# Mutating a minibinder against a TF-B3 domain-containing protein

The target is a TF-B3 domain-containing protein from Handroanthus impetiginosus.

Target sequence: MISEEKERIIWTKRAKKSSLVMDPVPDLPEAFKNRILGCEGDPESAVLIIQKELTKTDLSTGHGRLSVPYKKVRNQFLKASEEDQSNTEKGGIKTTLIQPCLEKCEISLRNWKSNSEYVLVRDWNKVCSRNELREGMKIQLWSFRTNSSDQLRFALVNVD

Starting binder: SDDQLLRQIQELNRQIQLLLRKIRRQGGRSTEEQRQRMIQLLNQFFVTIVRYGNNPEDREIALEYFVYYLQPFAEFLQ

Predicted structure:
């Protein structure tokens, strides 16, 4: 117990000394918590999947997808059955996204194992244009669950 | 495997964040059961992070996950 706490303290000091720069990770805004409630969702189920800067490729209309690399995922967000459903040749998980403007749209989660990434596809290009998303903007992708059926949903926050 | 360790880190992180959120709703006061659960989760997280970071290619990622907890860990100890 005490030895384990000392090890955690040592790792904390190493992280600061390594000059590793970590961006601030703001909590889910209240407006999004209220919108989740209005969508029969549970704001307390919300977990941050990823915070990232949008890349040129994320905004390319030819690709039409948001990239979510496995190694950048902060919190597990899928049940085992959903992980299976997200696999690829089965069309992925069709669900909804709360956009930065707080409006819902349809989105699909797919697992591109060969690229070690999840992707959000379907209406992604419309999400980009409606919300005026640009390269270098910092976004957060959150998952949350519906109250009655525990269904997976997403929210996209612009934190720039 | 590295994939399994990464998934373990992500699951432990999820459980820690949800427990911290619950404690915040209680005004920052944890029950003894919540405190023991948090200690258990943090111990498992620390062990898993160290194992994942044994591979030099994954060490920077391991440090990123560890730093992600600096603020929540400080809140828990108060």

All structures and binding outcomes described here are computed predictions, not measurements.

## Q4E and F73R

The starting binder is our template, the design that mutants are built on and compared with until one surpasses it. Neither its Q4, in helix 1, nor its F73, in helix 3, touches the target consistently. Q4E with F73R is predicted to impair binding severely. No reliable complex emerges, and the old contacts offer no explanation.

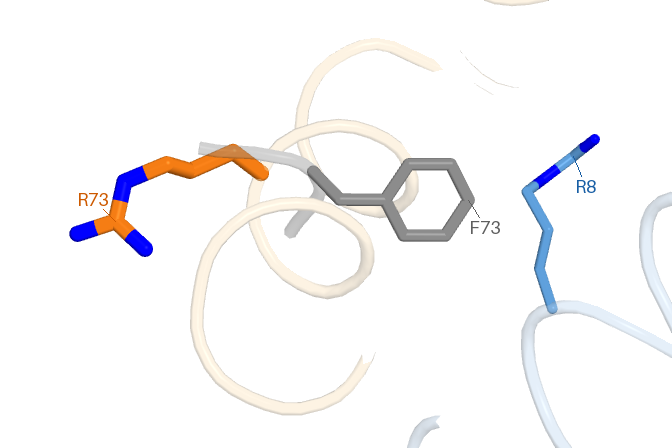
F73R near target R8, overlaid on the template's pose, with the old side chain gray, the new one orange and the target blue. Throughout, dashed lines are the polar contacts of just the one model drawn; the discussion ignores those that don't recur across predictions.

## Q8G and F73R

Here F73R is paired with Q8G, at another helix 1 position without a lasting target contact. Predicted binding is greatly reduced. Neither new residue engages, and the binder shifts, losing packing against target W11, L20 and K71. Glycine may loosen the helix, though its effect is not isolated.

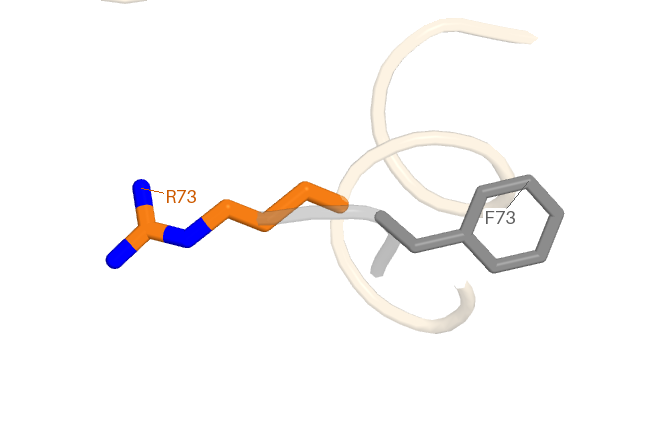
F73R, with the template overlaid on the new pose and no target residue near enough to draw.

## Q17K and L63V

Q17K changes a glutamine that grazes target N75, while L63V shortens a leucine resting on target W11 and A15. The result is a large predicted loss, with no dependable placement of the binder. Valine may fit that hydrophobic patch poorly, or lysine's charge may be unwelcome.

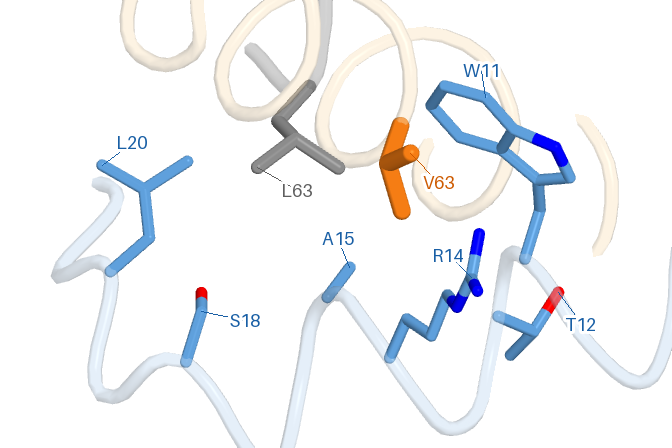
L63V on the template's pose, among target W11, T12, R14, A15 and L20.

## R7N and N13L

Binder R7 forms a salt bridge with target E83 and a hydrogen bond to Y118; binder N13 hydrogen-bonds to target N75 and the R74 backbone. Together, R7N and N13L are predicted to diminish binding sharply. The geometry is uncertain, but asparagine cannot keep a salt bridge, and leucine's side chain cannot hydrogen-bond.

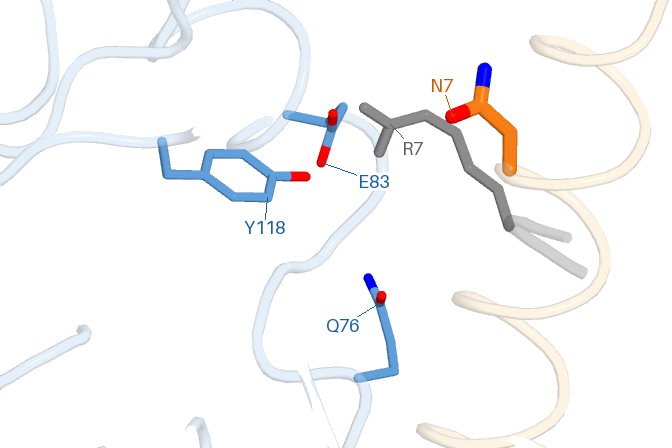
R7N with target Q76, E83 and Y118.

## R14Q and R21Q

Two binder arginines become glutamine: R14, which has a backbone hydrogen bond to target N75, and R21, which bonds to the backbone of target E44 and A46. Predicted binding falls steeply, leaving no trustworthy pose. A plausible cause is that glutamine lacks the reach R21 uses to donate to those carbonyls.

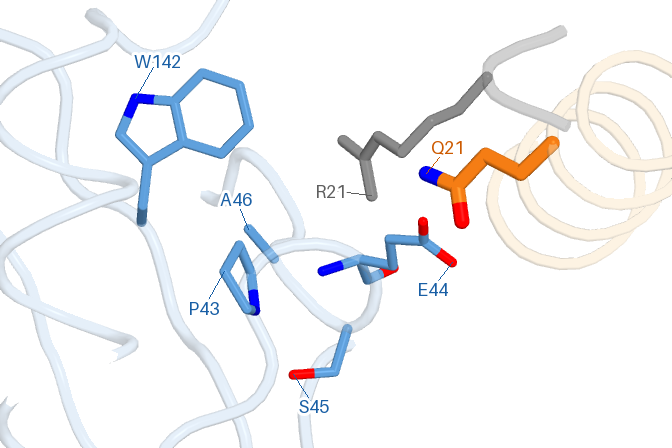
R21Q beside target P43, E44, S45, A46 and W142.

## Q10K and L70M

Q10K replaces a glutamine that hydrogen-bonds to the backbone of target Y70 and V73 and nestles against N75 and Q76. L70M alters a residue with no regular target partner. The pair is predicted to be strongly deleterious, and the binder cannot be placed reliably. Lysine probably cannot reproduce the amide's bonding geometry.

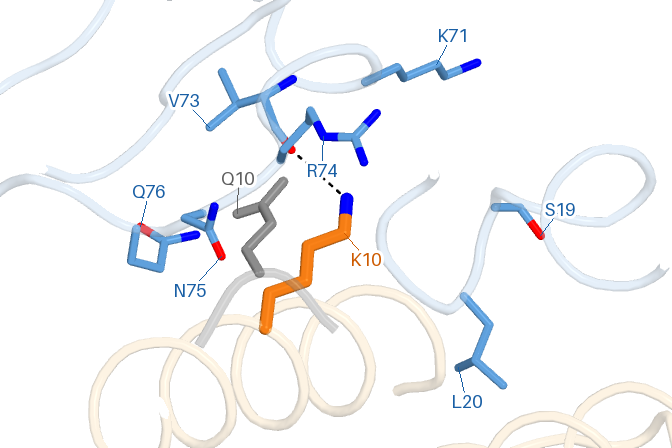
Q10K among target K71, V73, R74, N75 and Q76.

## Q10V and I39M

Q10V puts valine at that same backbone-binding position, and I39M changes a helix 2 residue lacking steady contact. Again the predicted loss is large and the pose unresolved. Valine has no polar group to offer, so both Q10 substitutions suggest the amide matters, although neither is tested alone.

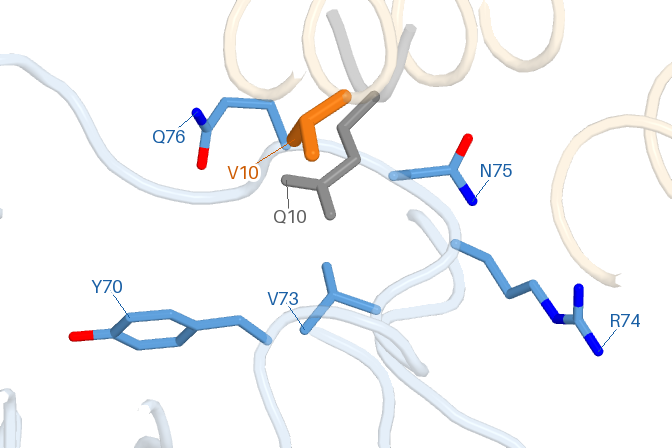
Q10V on the template's pose, with target Y70, V73, N75 and Q76.

## L6I and N13M

Binder L6 lies against target Y70 and K71, and binder N13 bonds to target R74 and N75. L6I with N13M is predicted to impair binding heavily. Without a credible complex, the cause is unclear: isoleucine's branching may spoil the packing, or methionine may be too bulky beside the target loop.

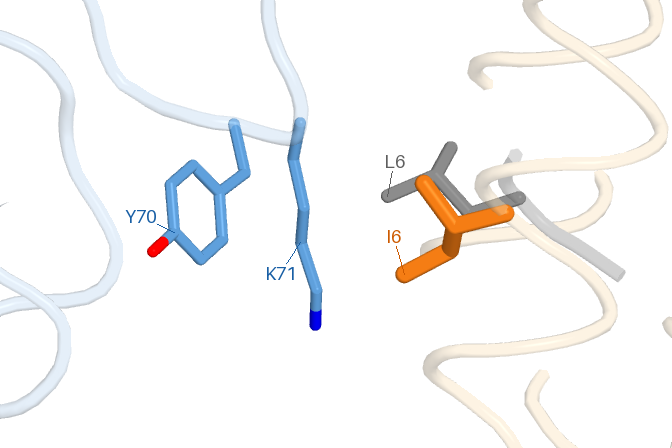
L6I on the template's pose, next to target Y70 and K71.

## R21V and L63I

R21V removes the arginine holding the backbone of target E44 and A46, and L63I reshapes the leucine on target W11 and A15. Predicted binding is reduced. Binder V21 only brushes target V25, while I63 keeps W11 but loses A15. This fits the earlier suggestions that position 21 needs reach and position 63 dislikes branching near the backbone.

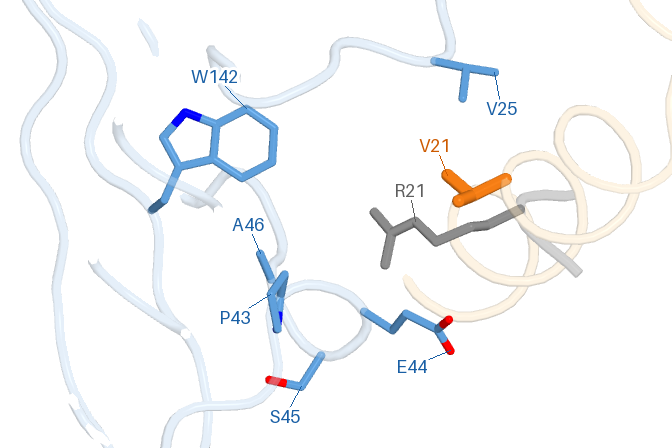
R21V with target V25, E44, S45 and A46.

## N54Q and F73R

N54Q lengthens a helix 2 side chain and is combined with F73R; neither original residue has a persistent target contact. This mutant is predicted to improve binding and becomes the template.

Binder Q54 remains unengaged and R73 just skims target V25. Elsewhere, binder Q10 and R14 gain contacts with target Q76, and binder E64 forms a salt bridge with target R74. The benefit seems indirect, and since F73R also appears in two large losses, it cannot simply take the credit.

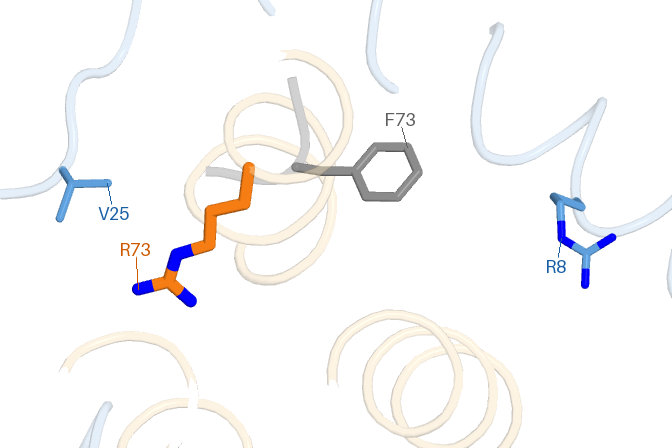
F73R with target R8 and V25.

## R25Y and Y52P

R25Y replaces the salt-bridge partner of target E44, and Y52P replaces a tyrosine in marginal contact with target K71. The outcome is a large predicted loss, with no convincing pose. Tyrosine forfeits the charge pairing and proline probably disrupts helix 2; either could suffice.

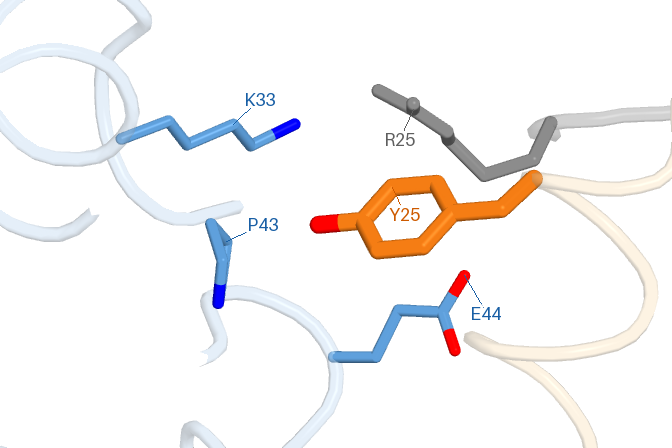
R25Y near target K33, P43 and E44.

## N13G and P72H

N13G strips away a side chain that bonds to the target's R74 backbone and leans on N75. P72H replaces a helix 3 proline with no stable target contact. The combination is predicted to boost binding greatly, and both mutations join the template.

Binder H72 now sits on target V25 and hydrogen-bonds to R74, while G13 hardly meets N75. The binder repositions: its Q17 bonds to the target's L48 backbone, its L18 reaches S45, and its R21 pairs with D27. Glycine may let helix 1 settle closer, and removing proline may regularize helix 3, but the two effects are not separated.

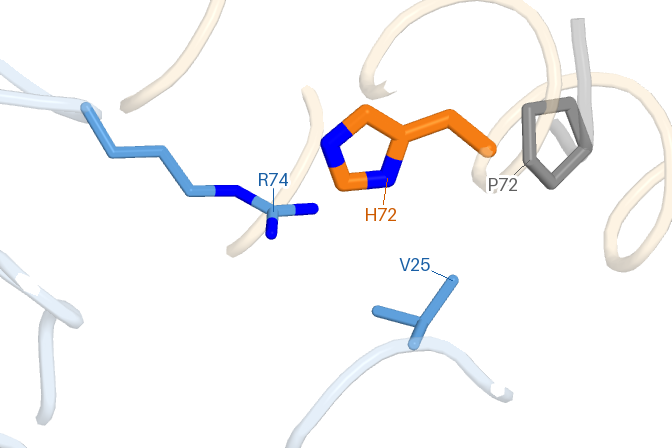
P72H with target V25 and R74, the previous template overlaid on the new pose.

## V50Y and E64Y

Tyrosines replace binder V50, which rests on target W11, and binder E64, now salt-bridged to target K72. The mutations are predicted to be deleterious. Both rings find partners, Y50 at target E7 and W11, and Y64 at target K72 and R74. However, helix 1 loses contacts with target V25, D27 and S45, so the added bulk may cost more than it earns.

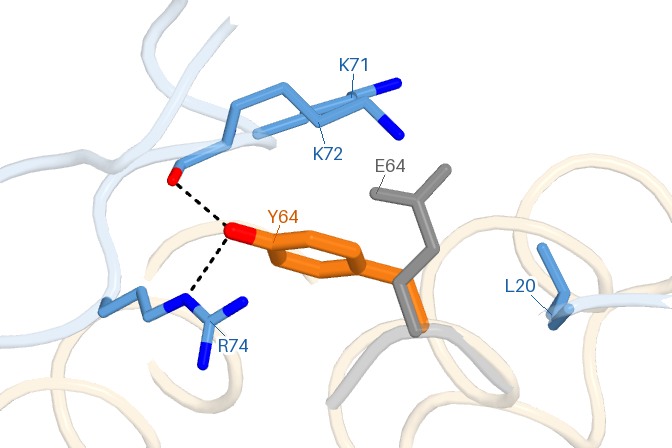
E64Y among target L20, K71, K72 and R74.

## Q8R and G13N

Q8R changes a residue without a regular target contact, and G13N restores asparagine where glycine scarcely reaches target N75. Predicted binding is greatly reduced.

Binder R8 stays unengaged. N13 recovers its bonds to target R74 and N75, but the binder moves, and its Q17 and L18 lose their hold on target L48, N75 and S45. Asparagine apparently props the helix in a less favorable position, despite its attractive local hydrogen bonds.

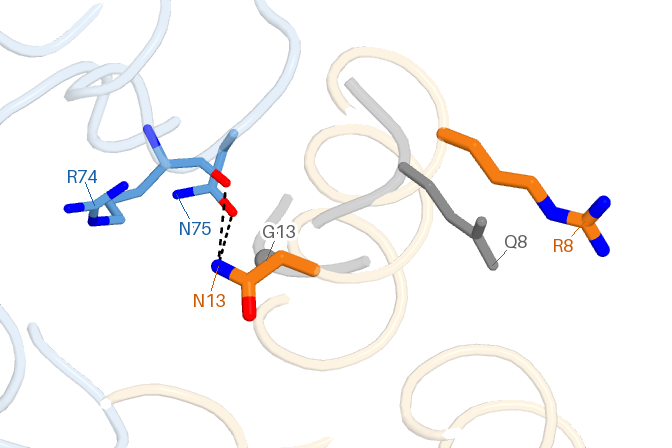
G13N and Q8R, with target R74 and N75.

## R14Q and Q71Y

Binder R14 lies on target V47 and keeps its backbone bond to N75; binder Q71 hydrogen-bonds to target R74 and the backbone of L20 and D23. R14Q with Q71Y is predicted to diminish binding. Q14 retains those contacts and adds target Q76, whereas Y71 trades its polar network for packing on target M22. That trade looks the likelier cause, though binder R21 also loses target D27.

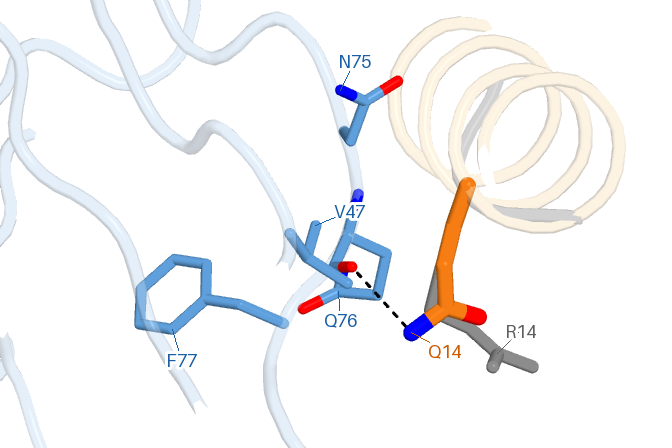
R14Q with target V47, N75, Q76 and F77.

## R14M and A62E

R14M again replaces the arginine on target V47, while A62E puts a charge where alanine meets target W11. This gives a predicted loss. Binder M14 still covers V47, and E62 forms a salt bridge with the target's own R14. But the pose shifts, separating binder R21 from target D27 and binder R24 from the target's V25 backbone, which may outweigh the new bridge.

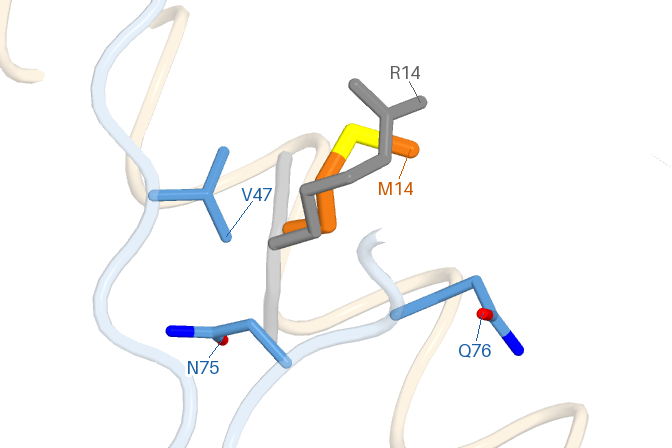
R14M beside target V47, N75 and Q76.

## R14K and R24N

R14K keeps a positive residue over target V47, and R24N shortens an arginine bound to target D27 and the V25 backbone. Predicted binding is essentially unchanged, so the template stays. K14 preserves the arginine's contacts, while N24 disengages. The R24 interactions therefore seem dispensable here, perhaps because binder L20 picks up target V25.

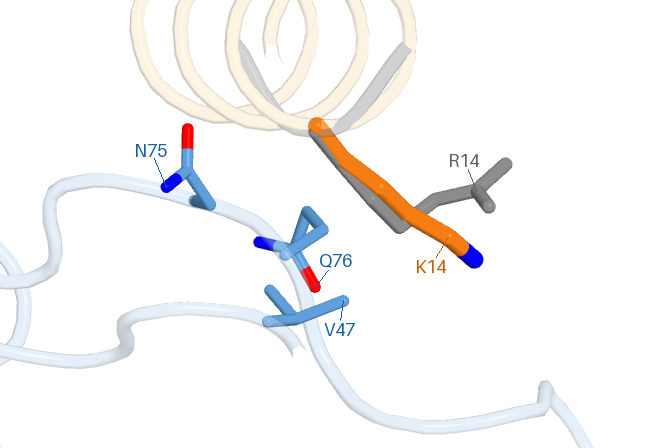
R14K beside target V47, N75 and Q76.

## Q17K and R73Q

Binder Q17 hydrogen-bonds to target N75 and the L48 backbone, and binder R73 sits near the like-charged target R8. Q17K with R73Q is predicted to impair binding severely, and no reliable complex results. Since R73Q should ease repulsion, suspicion falls on lysine, which cannot mimic the amide and accompanies a large loss both times it appears at position 17.

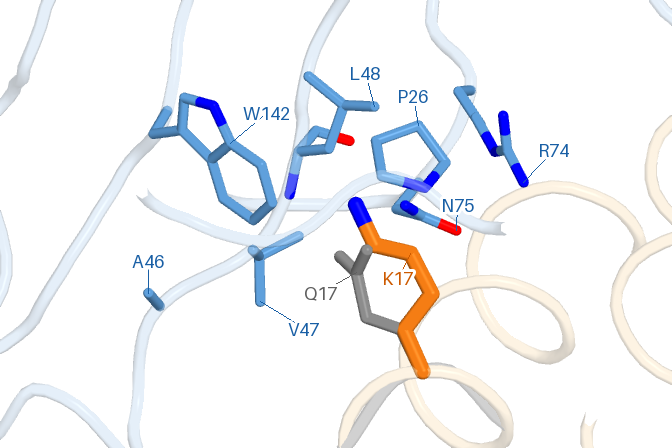
Q17K on the template's pose, among target V47, L48, R74, N75 and W142.

## The resulting design and what the target favors

The best design carries N13G, N54Q, P72H and F73R. It has a confidently modelled interface and a large predicted gain in binding over the start.

Final sequence: SDDQLLRQIQELGRQIQLLLRKIRRQGGRSTEEQRQRMIQLLNQFFVTIVRYGQNPEDREIALEYFVYYLQHRAEFLQ

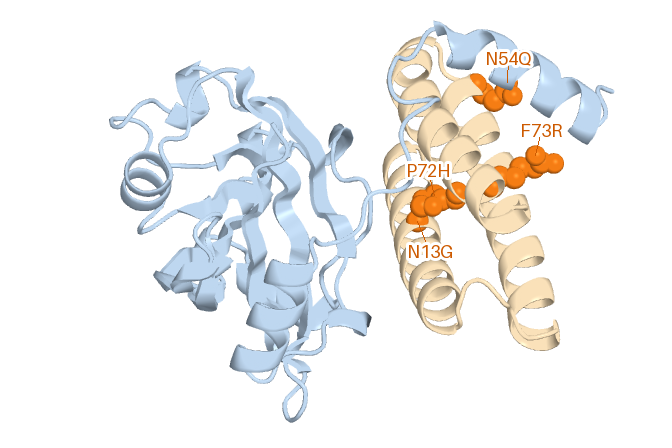
The final complex, with the target pale blue, the binder pale orange and side chains that differ from the start as orange spheres.

Along helix 1, the predictions favor side chains that hydrogen-bond to exposed target backbone: glutamine at 10 for Y70 and V73, glutamine at 17 for L48, and arginine at 21 for E44 and A46. Glycine at 13 appears to make room for this arrangement. Binder R7 and R25 pair with target E83 and E44, while position 14 seems to accept arginine or lysine over target V47.

On the other helices, the favored design covers target W11 with the hydrophobic V50, A62, L63 and F66. It surrounds target R74 with aromatic packing from Y65 and Y68 and hydrogen bonds from Q71 and H72, and meets target K71 and K72 with the acidic D58 and E64.

Because the mutations come in pairs, single-position lessons remain inferences. Still, the predictions argue against larger residues at 13, lysine at 10 or 17, shorter side chains at 21, valine or isoleucine at 63, and proline within helix 2. They also disfavor new local contacts that come at the cost of helix 1's wider fit against the target.